# Minibinder design against UPF0235 protein A2994_01720

The target was the bacterial UPF0235 protein A2994_01720.

Target sequence: MRFSVRVFPKSKKNAVEKTTEGFRVRVTAAPTDGRANAAVLKLLAAHLGVAKSKLRAVRGATSRDKVIELS

Starting binder sequence: SRRRELMREMEAFLRKQLSGPERAKLSAAEIALFEIVLKLAEQGNVEEIRRRLAEFVQNNPNHSDAMDQLAIMVFEIEDAEEQ

Modelled complex:
């Protein structure tokens, strides 16, 4: 299944907020070092109770607006 | 070791959640789970901790932010090399 994620990098804390169409995800990592993408997937996996390998970005790999697939 | 340091951090986090002002933000079910996880952490049973957390969050989609933080700490412990 697929859902939308809006990412807020350089936040003061890691947080997940459920929205109608997906999630808003705050991460402390900077957007430009690739670690923000990994941090987003880890935080979502934790929030959903699934293995990290079950999530991947299928759209928006370099964008704050992403489509994530849960396999 | 790195793994032991992370385990101590998780235990400290759990004790702070259970004994501090943040306790009011936890449901009764979350409090019960945190107490179980603390005992499992003292036994070093990270695999069981992960299993219980995954099951809990799947059955409780509106769980607290503290639950998310705990689950991240468990991922970090599992990623650390055993020494």
């Amino acid at each position: 299944m697929r859902f939308s994620v809006r990412v807020f990098p350089k936040s003061k804390k890691n947080a997940v907020e459920k929205t109608t169409e997906g999630f808003r995800v705050r991460v402390t990592a900077a957007p430009t070092d690739g670690r923000a993408n990994a941090a987003v997937l880890k935080l979502l996996a934790a929030h959903l109770g699934v293995a990290k390998s079950k999530l991947r970005a299928v759209r928006g790999a370099t964008s704050r607006d992403k489509v994530i697939e849960l396999s | 070791s790195r793994r032991r340091e992370l385990m101590r951090e998780m235990e400290a986090f759990l004790r702070k959640q259970l004994s501090g002002p943040e306790r009011a933000k936890l449901s009764a079910a979350e409090i019960a789970l945190f107490e179980i996880v603390l005992k499992l952490a003292e036994q070093g049973n990270v695999e069981e901790i992960r299993r219980r957390l995954a099951e809990f969050v799947q059955n409780n989609p509106n769980h607290s932010d503290a639950m998310d933080q705990l689950a991240i700490m468990v991922f970090e412990i599992e990623d650390a090399e055993e020494q």

All structures here were models of the binder with its target, and all binding outcomes were predicted from those models rather than measured.

## Helix 5 around binder position 75

The first mutant of the starting design changed D to S at position 68, F to V at position 75 and E to K at position 76. Computed binding went down sharply. All three sites lay on the binder's helix 5. In the starting design, D68 hydrogen-bonded to the target's H47 and packed against it, F75 lay across the target's K42, A45, A46 and K52, and E76 only grazed K42.

The mutant could not be placed reliably on the target, so its contacts were unknown. S might have been too short to reach H47, V offered less surface than an aromatic ring, and K brought a positive charge near K42, but these effects could not be separated. The starting design remained the template, the best design so far and the basis for the next mutant.

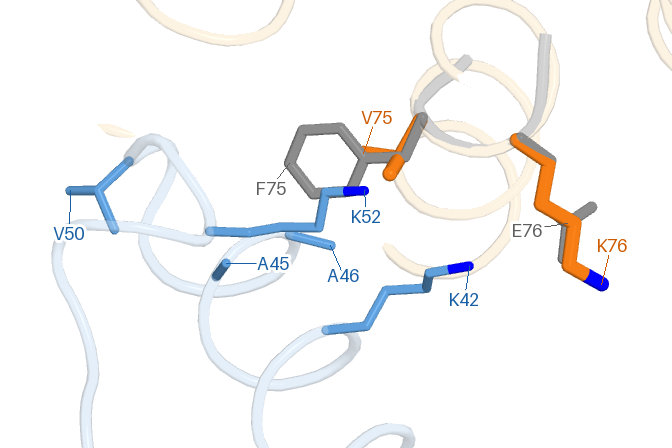
F to V at position 75 and E to K at position 76, laid onto the template's pose near the target's K42, A45, A46 and K52, with old side chains in gray, new ones in orange and target residues in blue. Only one of the repeated predictions is pictured each time, with dashes for its possible hydrogen bonds; only those that persist from model to model count as bonds in the text.

Changing R to K at position 50, F to W at position 75 and D to Y at position 79 also brought computed binding far down. The binder's R50, on helix 4, had made no lasting contact with the target, whereas D79, on helix 5, had formed a salt bridge with the target's K52. No dependable complex emerged. Y could not supply the charge for that bridge, and the larger ring of W may have fitted poorly where F75 had lain, though neither change was tested alone. The template was kept.

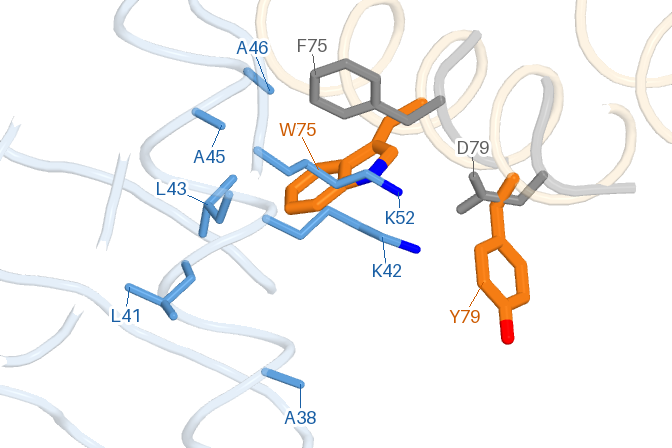
F to W at position 75 and D to Y at position 79, laid onto the template's pose beside the target's K42, A45, A46 and K52.

The next mutant combined D to Y at position 68, F to M at position 75 and E to R at position 76, and its computed binding fell steeply. Its position on the target was again uncertain. Y put a bulky ring where a small acid had met the target's H47, M traded the flat face of F75 for a flexible chain, and R placed a positive charge near the target's K42. Any of these could have contributed, and none was carried forward.

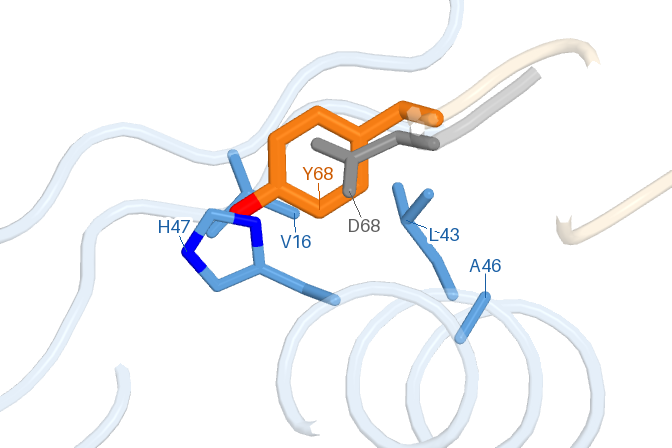
D to Y at position 68, laid onto the template's pose near the target's V16, L43, A46 and H47.

## The binder's contacts with target H47 and L43

With H to S at position 63 and I to N at position 72, computed binding dropped a long way. The binder's H63, in the loop before helix 5, had rested against the target's H47, and I72 on helix 5 had packed against K42 and L43 of the target's helix. The mutant had no well-defined placement. S probably offered less to pack with, while N brought a polar amide to a largely nonpolar contact. Either might explain the loss, and the template did not change.

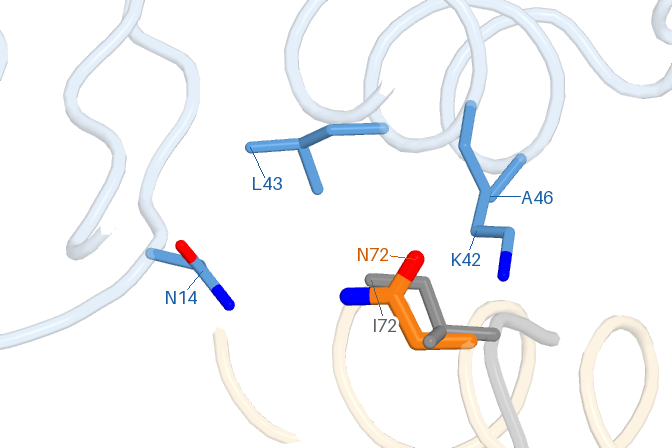
I to N at position 72, laid onto the template's pose among the target's N14, K42, L43 and A46.

A single change, D to T at position 68, sent computed binding sharply down. The template's D68 had both packed and hydrogen-bonded against the target's H47, but with T the binder no longer settled convincingly on the target. T can form hydrogen bonds, yet it is uncharged, branches close to the backbone and suits helices rather poorly. The result suggested that the charge or geometry of D mattered here, and that polarity alone was not enough. D68 stayed.

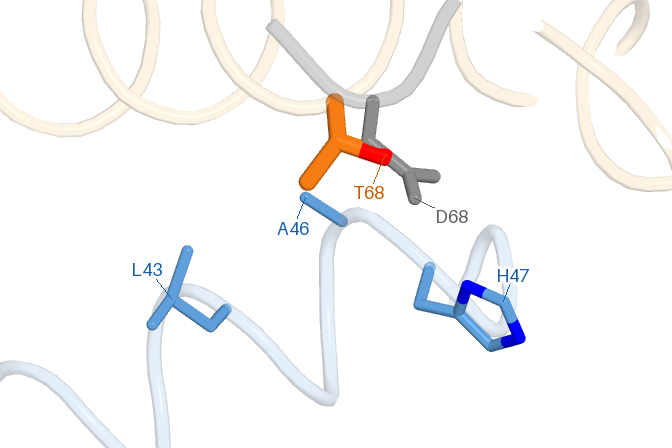
D to T at position 68, shown with the target's L43, A46 and H47.

Another mutant carried A to R at position 54, N to D at position 62 and D to T at position 68. Computed binding went far down, and no trustworthy arrangement was found. The binder's A54, on helix 4, had packed against G49 in a target loop, while the binder's loop residue N62 had no consistent contact. Since T68 had caused a large loss by itself, this mutant showed little beyond the failure of the other two changes to rescue it. It was set aside.

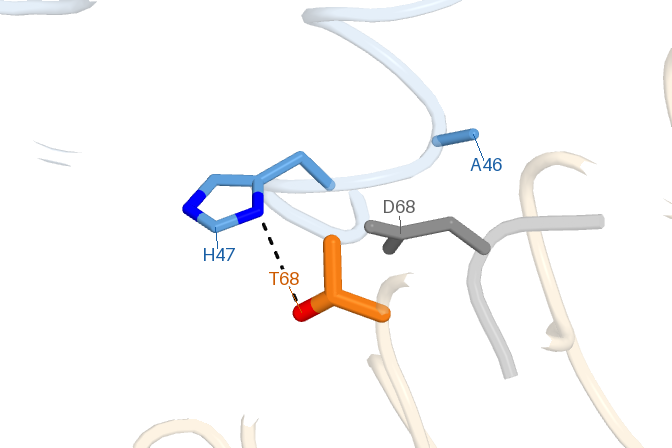
D to T at position 68 in the triple mutant, beside the target's A46 and H47.

Changing I to L at position 72 drove computed binding strongly up. I72 had packed against the target's K42 and L43, whereas L72 packed only against K42, so the contacts did not explain the gain. L is just as large and about as hydrophobic as I, but it branches farther from the backbone and generally favors helices more. It may therefore have steadied helix 5 or fitted more comfortably against K42. This mutant became the template.

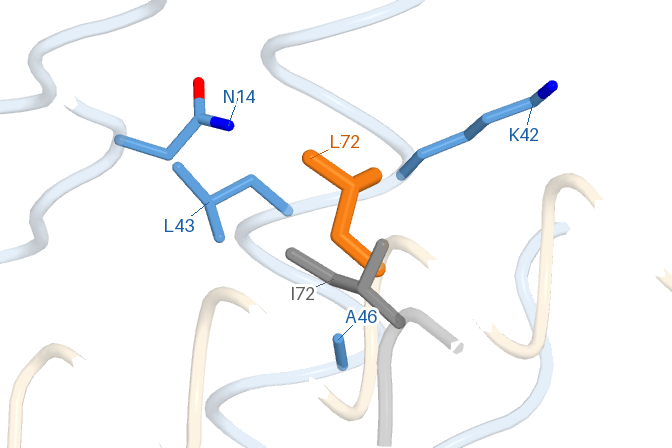
I to L at position 72, shown with the target's N14, K42, L43 and A46.

## The target's G49 and V50 loop

On the L72 template, F to Y at position 75 took computed binding a long way down. Like F, the new ring packed against the target's K42, A45, A46 and K52, and it added a hydrogen bond to the backbone of the target's V50. Nothing in those contacts accounted for the loss. One possibility was that the new bond did not repay the cost of taking the hydroxyl out of water in this particular fit. The template kept F75.

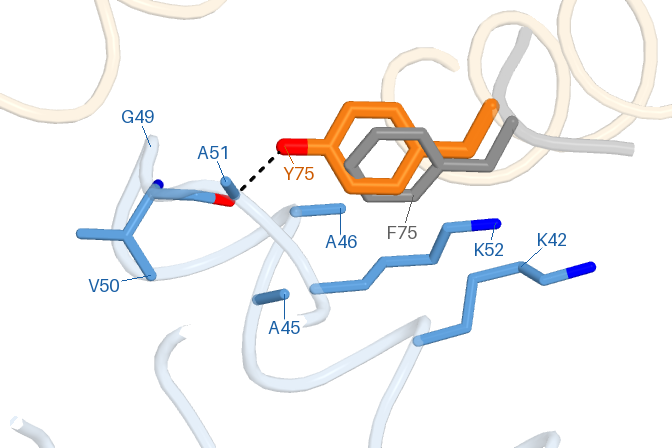
F to Y at position 75, shown with the target's K42, A45, A46, V50 and K52.

A to R at position 54 left computed binding essentially unchanged. Both side chains packed against the target's G49, and R found no additional partner. Glycine has no side chain to pair with a charge, so the extra length of R probably reached into solvent. With nothing gained, the template retained A54.

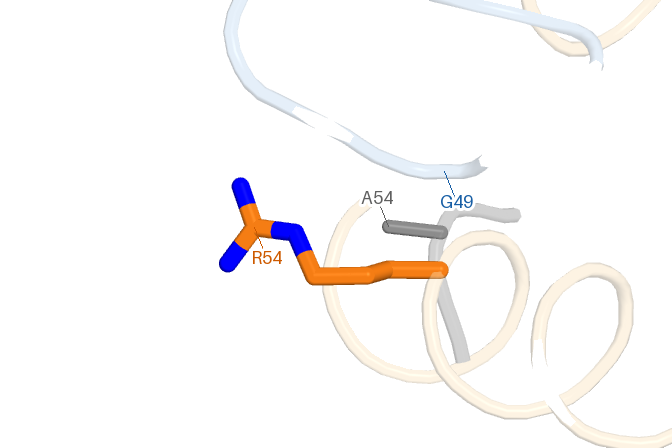
A to R at position 54, next to the target's G49.

## Helix 5 against the target's A39 to A46 stretch

When A to N at position 71 was paired with L to F at position 72, computed binding went up. N71 packed against the target's A46, as A71 had. Where L72 had touched only the target's K42, F72 reached A39, K42 and L43, and the binder's E76 now packed against K42 as well.

A broad ring suits the nonpolar surface formed by A39, L43 and the hydrocarbon stem of K42. That made F72 the likelier source of the gain, although the two changes were not tested separately. Both entered the template.

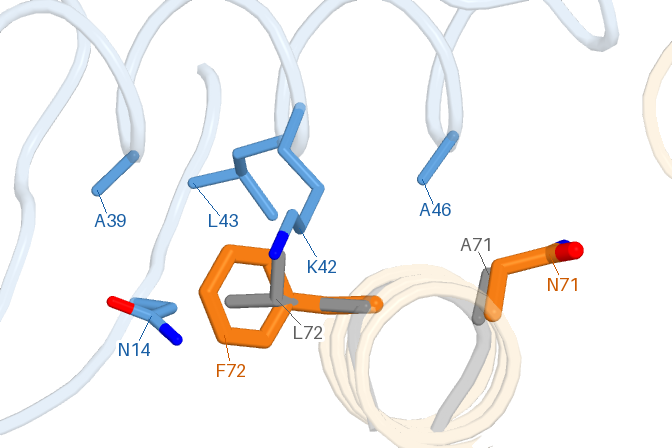
L to F at position 72 and A to N at position 71, shown with the target's A39, K42, L43 and A46.

The following mutant changed N back to A at position 71, F to Y at position 75 and E to A at position 82. Computed binding rose, and this became the template. A71 kept the contact with the target's A46. Y75 packed against the target's K42, A45 and A46 and hydrogen-bonded to the backbone of V50, while giving up the contact F75 had made with K52. Position 82, near the end of helix 5, had no regular contact before or after. The binder's A54 also regained its packing against G49.

No single change could take the credit. The earlier Y75 mutant had made the same hydrogen bond and fared much worse, and this one differed from it only in having F72 and A82. The neighboring F72 ring might have seated Y75 more favorably, or the two new alanines might have helped by stabilizing helix 5.

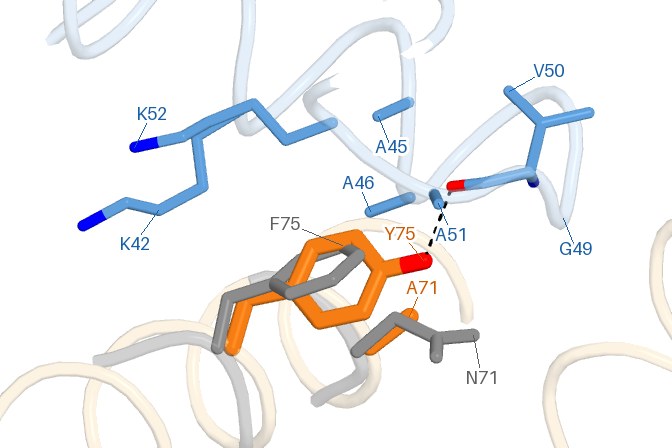
F to Y at position 75 and N to A at position 71, shown with the target's K42, A45, A46 and V50.

## Contacts along helix 4, the connecting loop and helix 5

Together, Q to E at position 58, H to N at position 63 and E to S at position 76 lowered computed binding greatly. In the template, Q58 on helix 4 packed against the target's G49 and hydrogen-bonded to its backbone. H63 both packed and hydrogen-bonded against the target's H47, and E76 leaned on the target's K42.

The mutant's placement was too uncertain to read contacts from. E lacks the amide hydrogen-bond donor of Q, N lacks the ring of H, and S lacks the reach and charge of E, so several contacts may have suffered at once. The template stood.

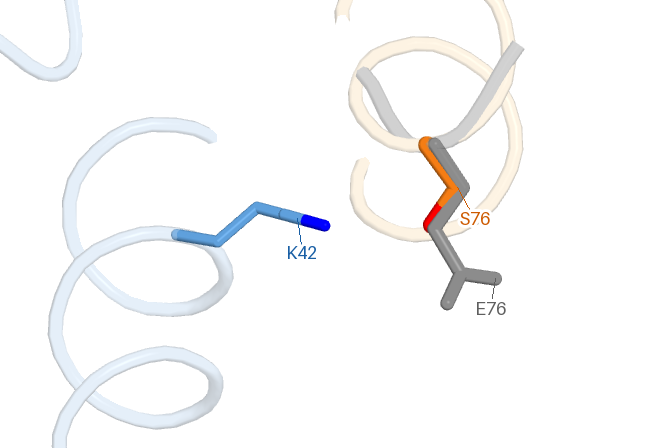
E to S at position 76, laid onto the template's pose beside the target's K42.

Computed binding plunged with Y to V at position 75. V still touched the target's K42, but the packing against A45 and A46 and the hydrogen bond to V50 were gone. The binder shifted on the target, and its E76 lost contact with K42. The short, branched side chain apparently could not span the surface that an F or Y ring had covered, a job that seemed to help hold the binder in position. Y75 was retained.

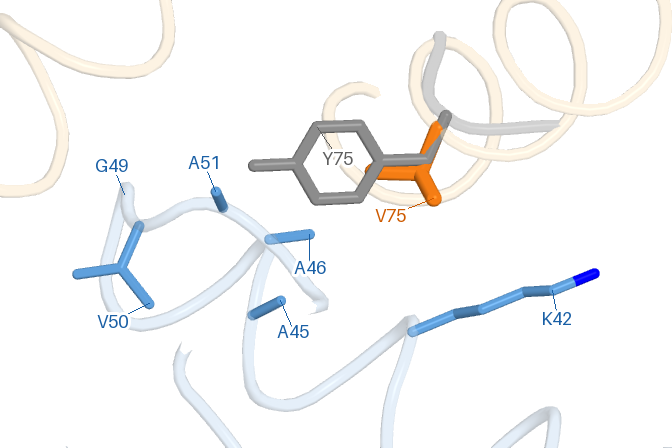
Y to V at position 75, shown with the target's K42, A45, A46 and V50.

A mutant with A to K at position 54, Q to K at position 58 and D to A at position 68 saw computed binding go steeply down, and it had no reliable placement. The two lysines replaced the binder residues that had packed against the target's G49, one of which had also bonded to its backbone. A68 could not reproduce the hydrogen bond from D68 to the target's H47. The loss agreed with those of the other mutants lacking D68, though the lysines may have shared the blame. The template stayed as it was.

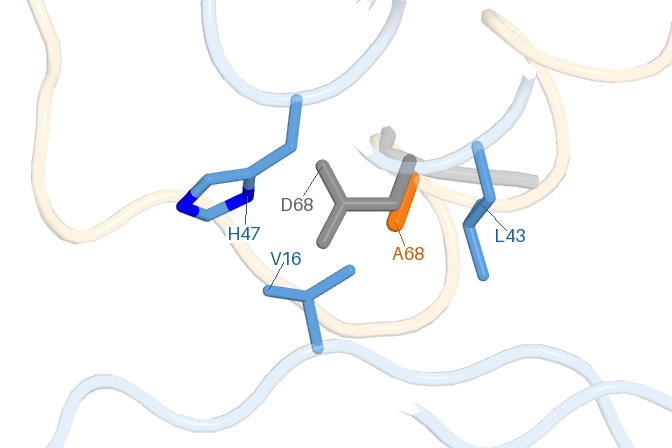
D to A at position 68, laid onto the template's pose near the target's V16, L43 and H47.

With P to E at position 21 and A to R at position 54, computed binding went down by a wide margin. Position 21, on helix 2, made no stable target contact with either residue, and R54 packed against the target's G49 just as A54 had. The contacts thus offered no explanation. R54 had been neutral on an earlier template, which hinted that losing P21 affected the binder's own fold, but R54 might also have behaved differently in this background. Neither change was kept.

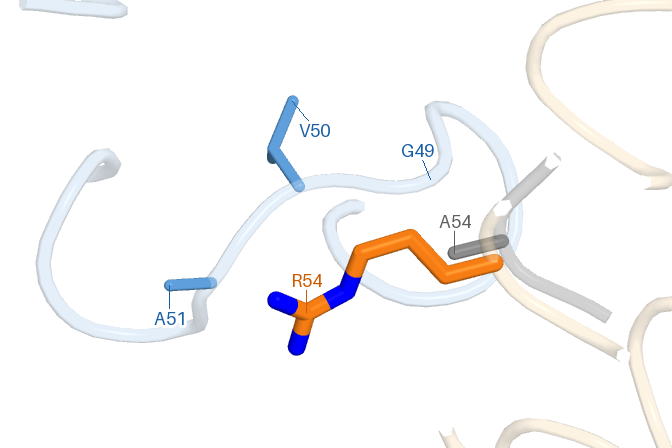
A to R at position 54, beside the target's G49, V50 and A51.

Changing F to H at position 72 pushed computed binding far down. F72 had covered the target's A39, K42 and L43, whereas the H72 mutant could not be positioned with confidence. H is aromatic too, but it is smaller, much more polar and able to take on a positive charge. As I and L had also held an interface here, the site appeared to need hydrophobic character more than a ring as such. F72 remained.

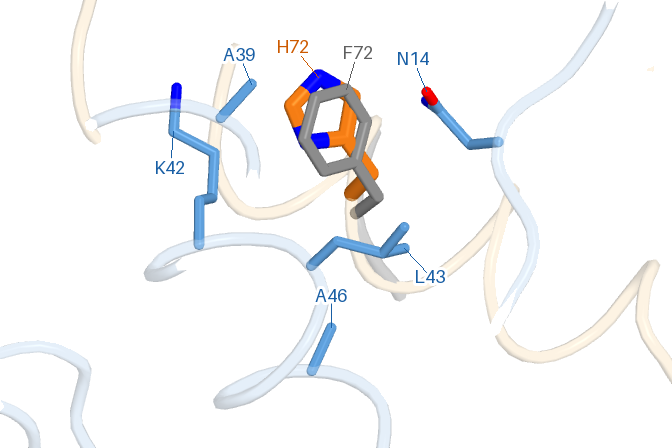
F to H at position 72, laid onto the template's pose among the target's N14, A39, K42, L43 and A46.

## The best design and the target's preferences

The best design overall differed from the start by I to F at position 72, F to Y at position 75 and E to A at position 82. Its computed binding was far above that of the starting design, and its interface was predicted with confidence.

Final binder sequence: SRRRELMREMEAFLRKQLSGPERAKLSAAEIALFEIVLKLAEQGNVEEIRRRLAEFVQNNPNHSDAMDQLAFMVYEIEDAEAQ

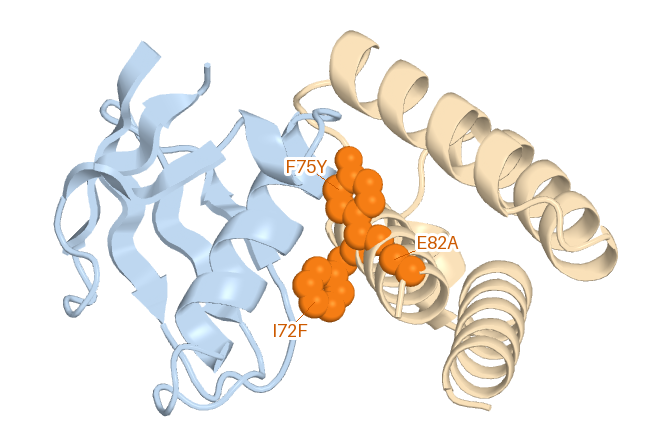
The whole final complex, with the target in pale blue, the binder in pale orange and the side chains that differ from the start as orange spheres.

The predictions favored a binder helix laid along the target's A39 to H47 stretch, with binder positions 68, 72 and 75 carrying the interface. Position 68 did best with D, hydrogen-bonded to the target's H47. Position 72 favored a large hydrophobic side chain over the target's A39, K42 and L43, with L ahead of I and F present in the best designs. Position 75 favored an F or Y ring across the target's K42, A45 and A46, although Y succeeded only alongside F72 and A82.

Around this core, the best model had the binder's A54 and Q58 on the target's G49, H63 on H47 and A71 on A46. Q69 hydrogen-bonded to the target's N14, and E76 packed against K42. Acidic side chains complemented the target's lysines, with D65 bridging to K13 and D79 to K42 rather than its original partner, K52. Most of these supporting contacts were never tested individually.

The predictions argued most directly against T at position 68, H at position 72 and V at position 75, and gave no reason to lengthen A54. More tentatively, they discouraged any other replacement of D68, a polar N at position 72, positive charge at position 76, and changes to P21, Q58, H63 or D79.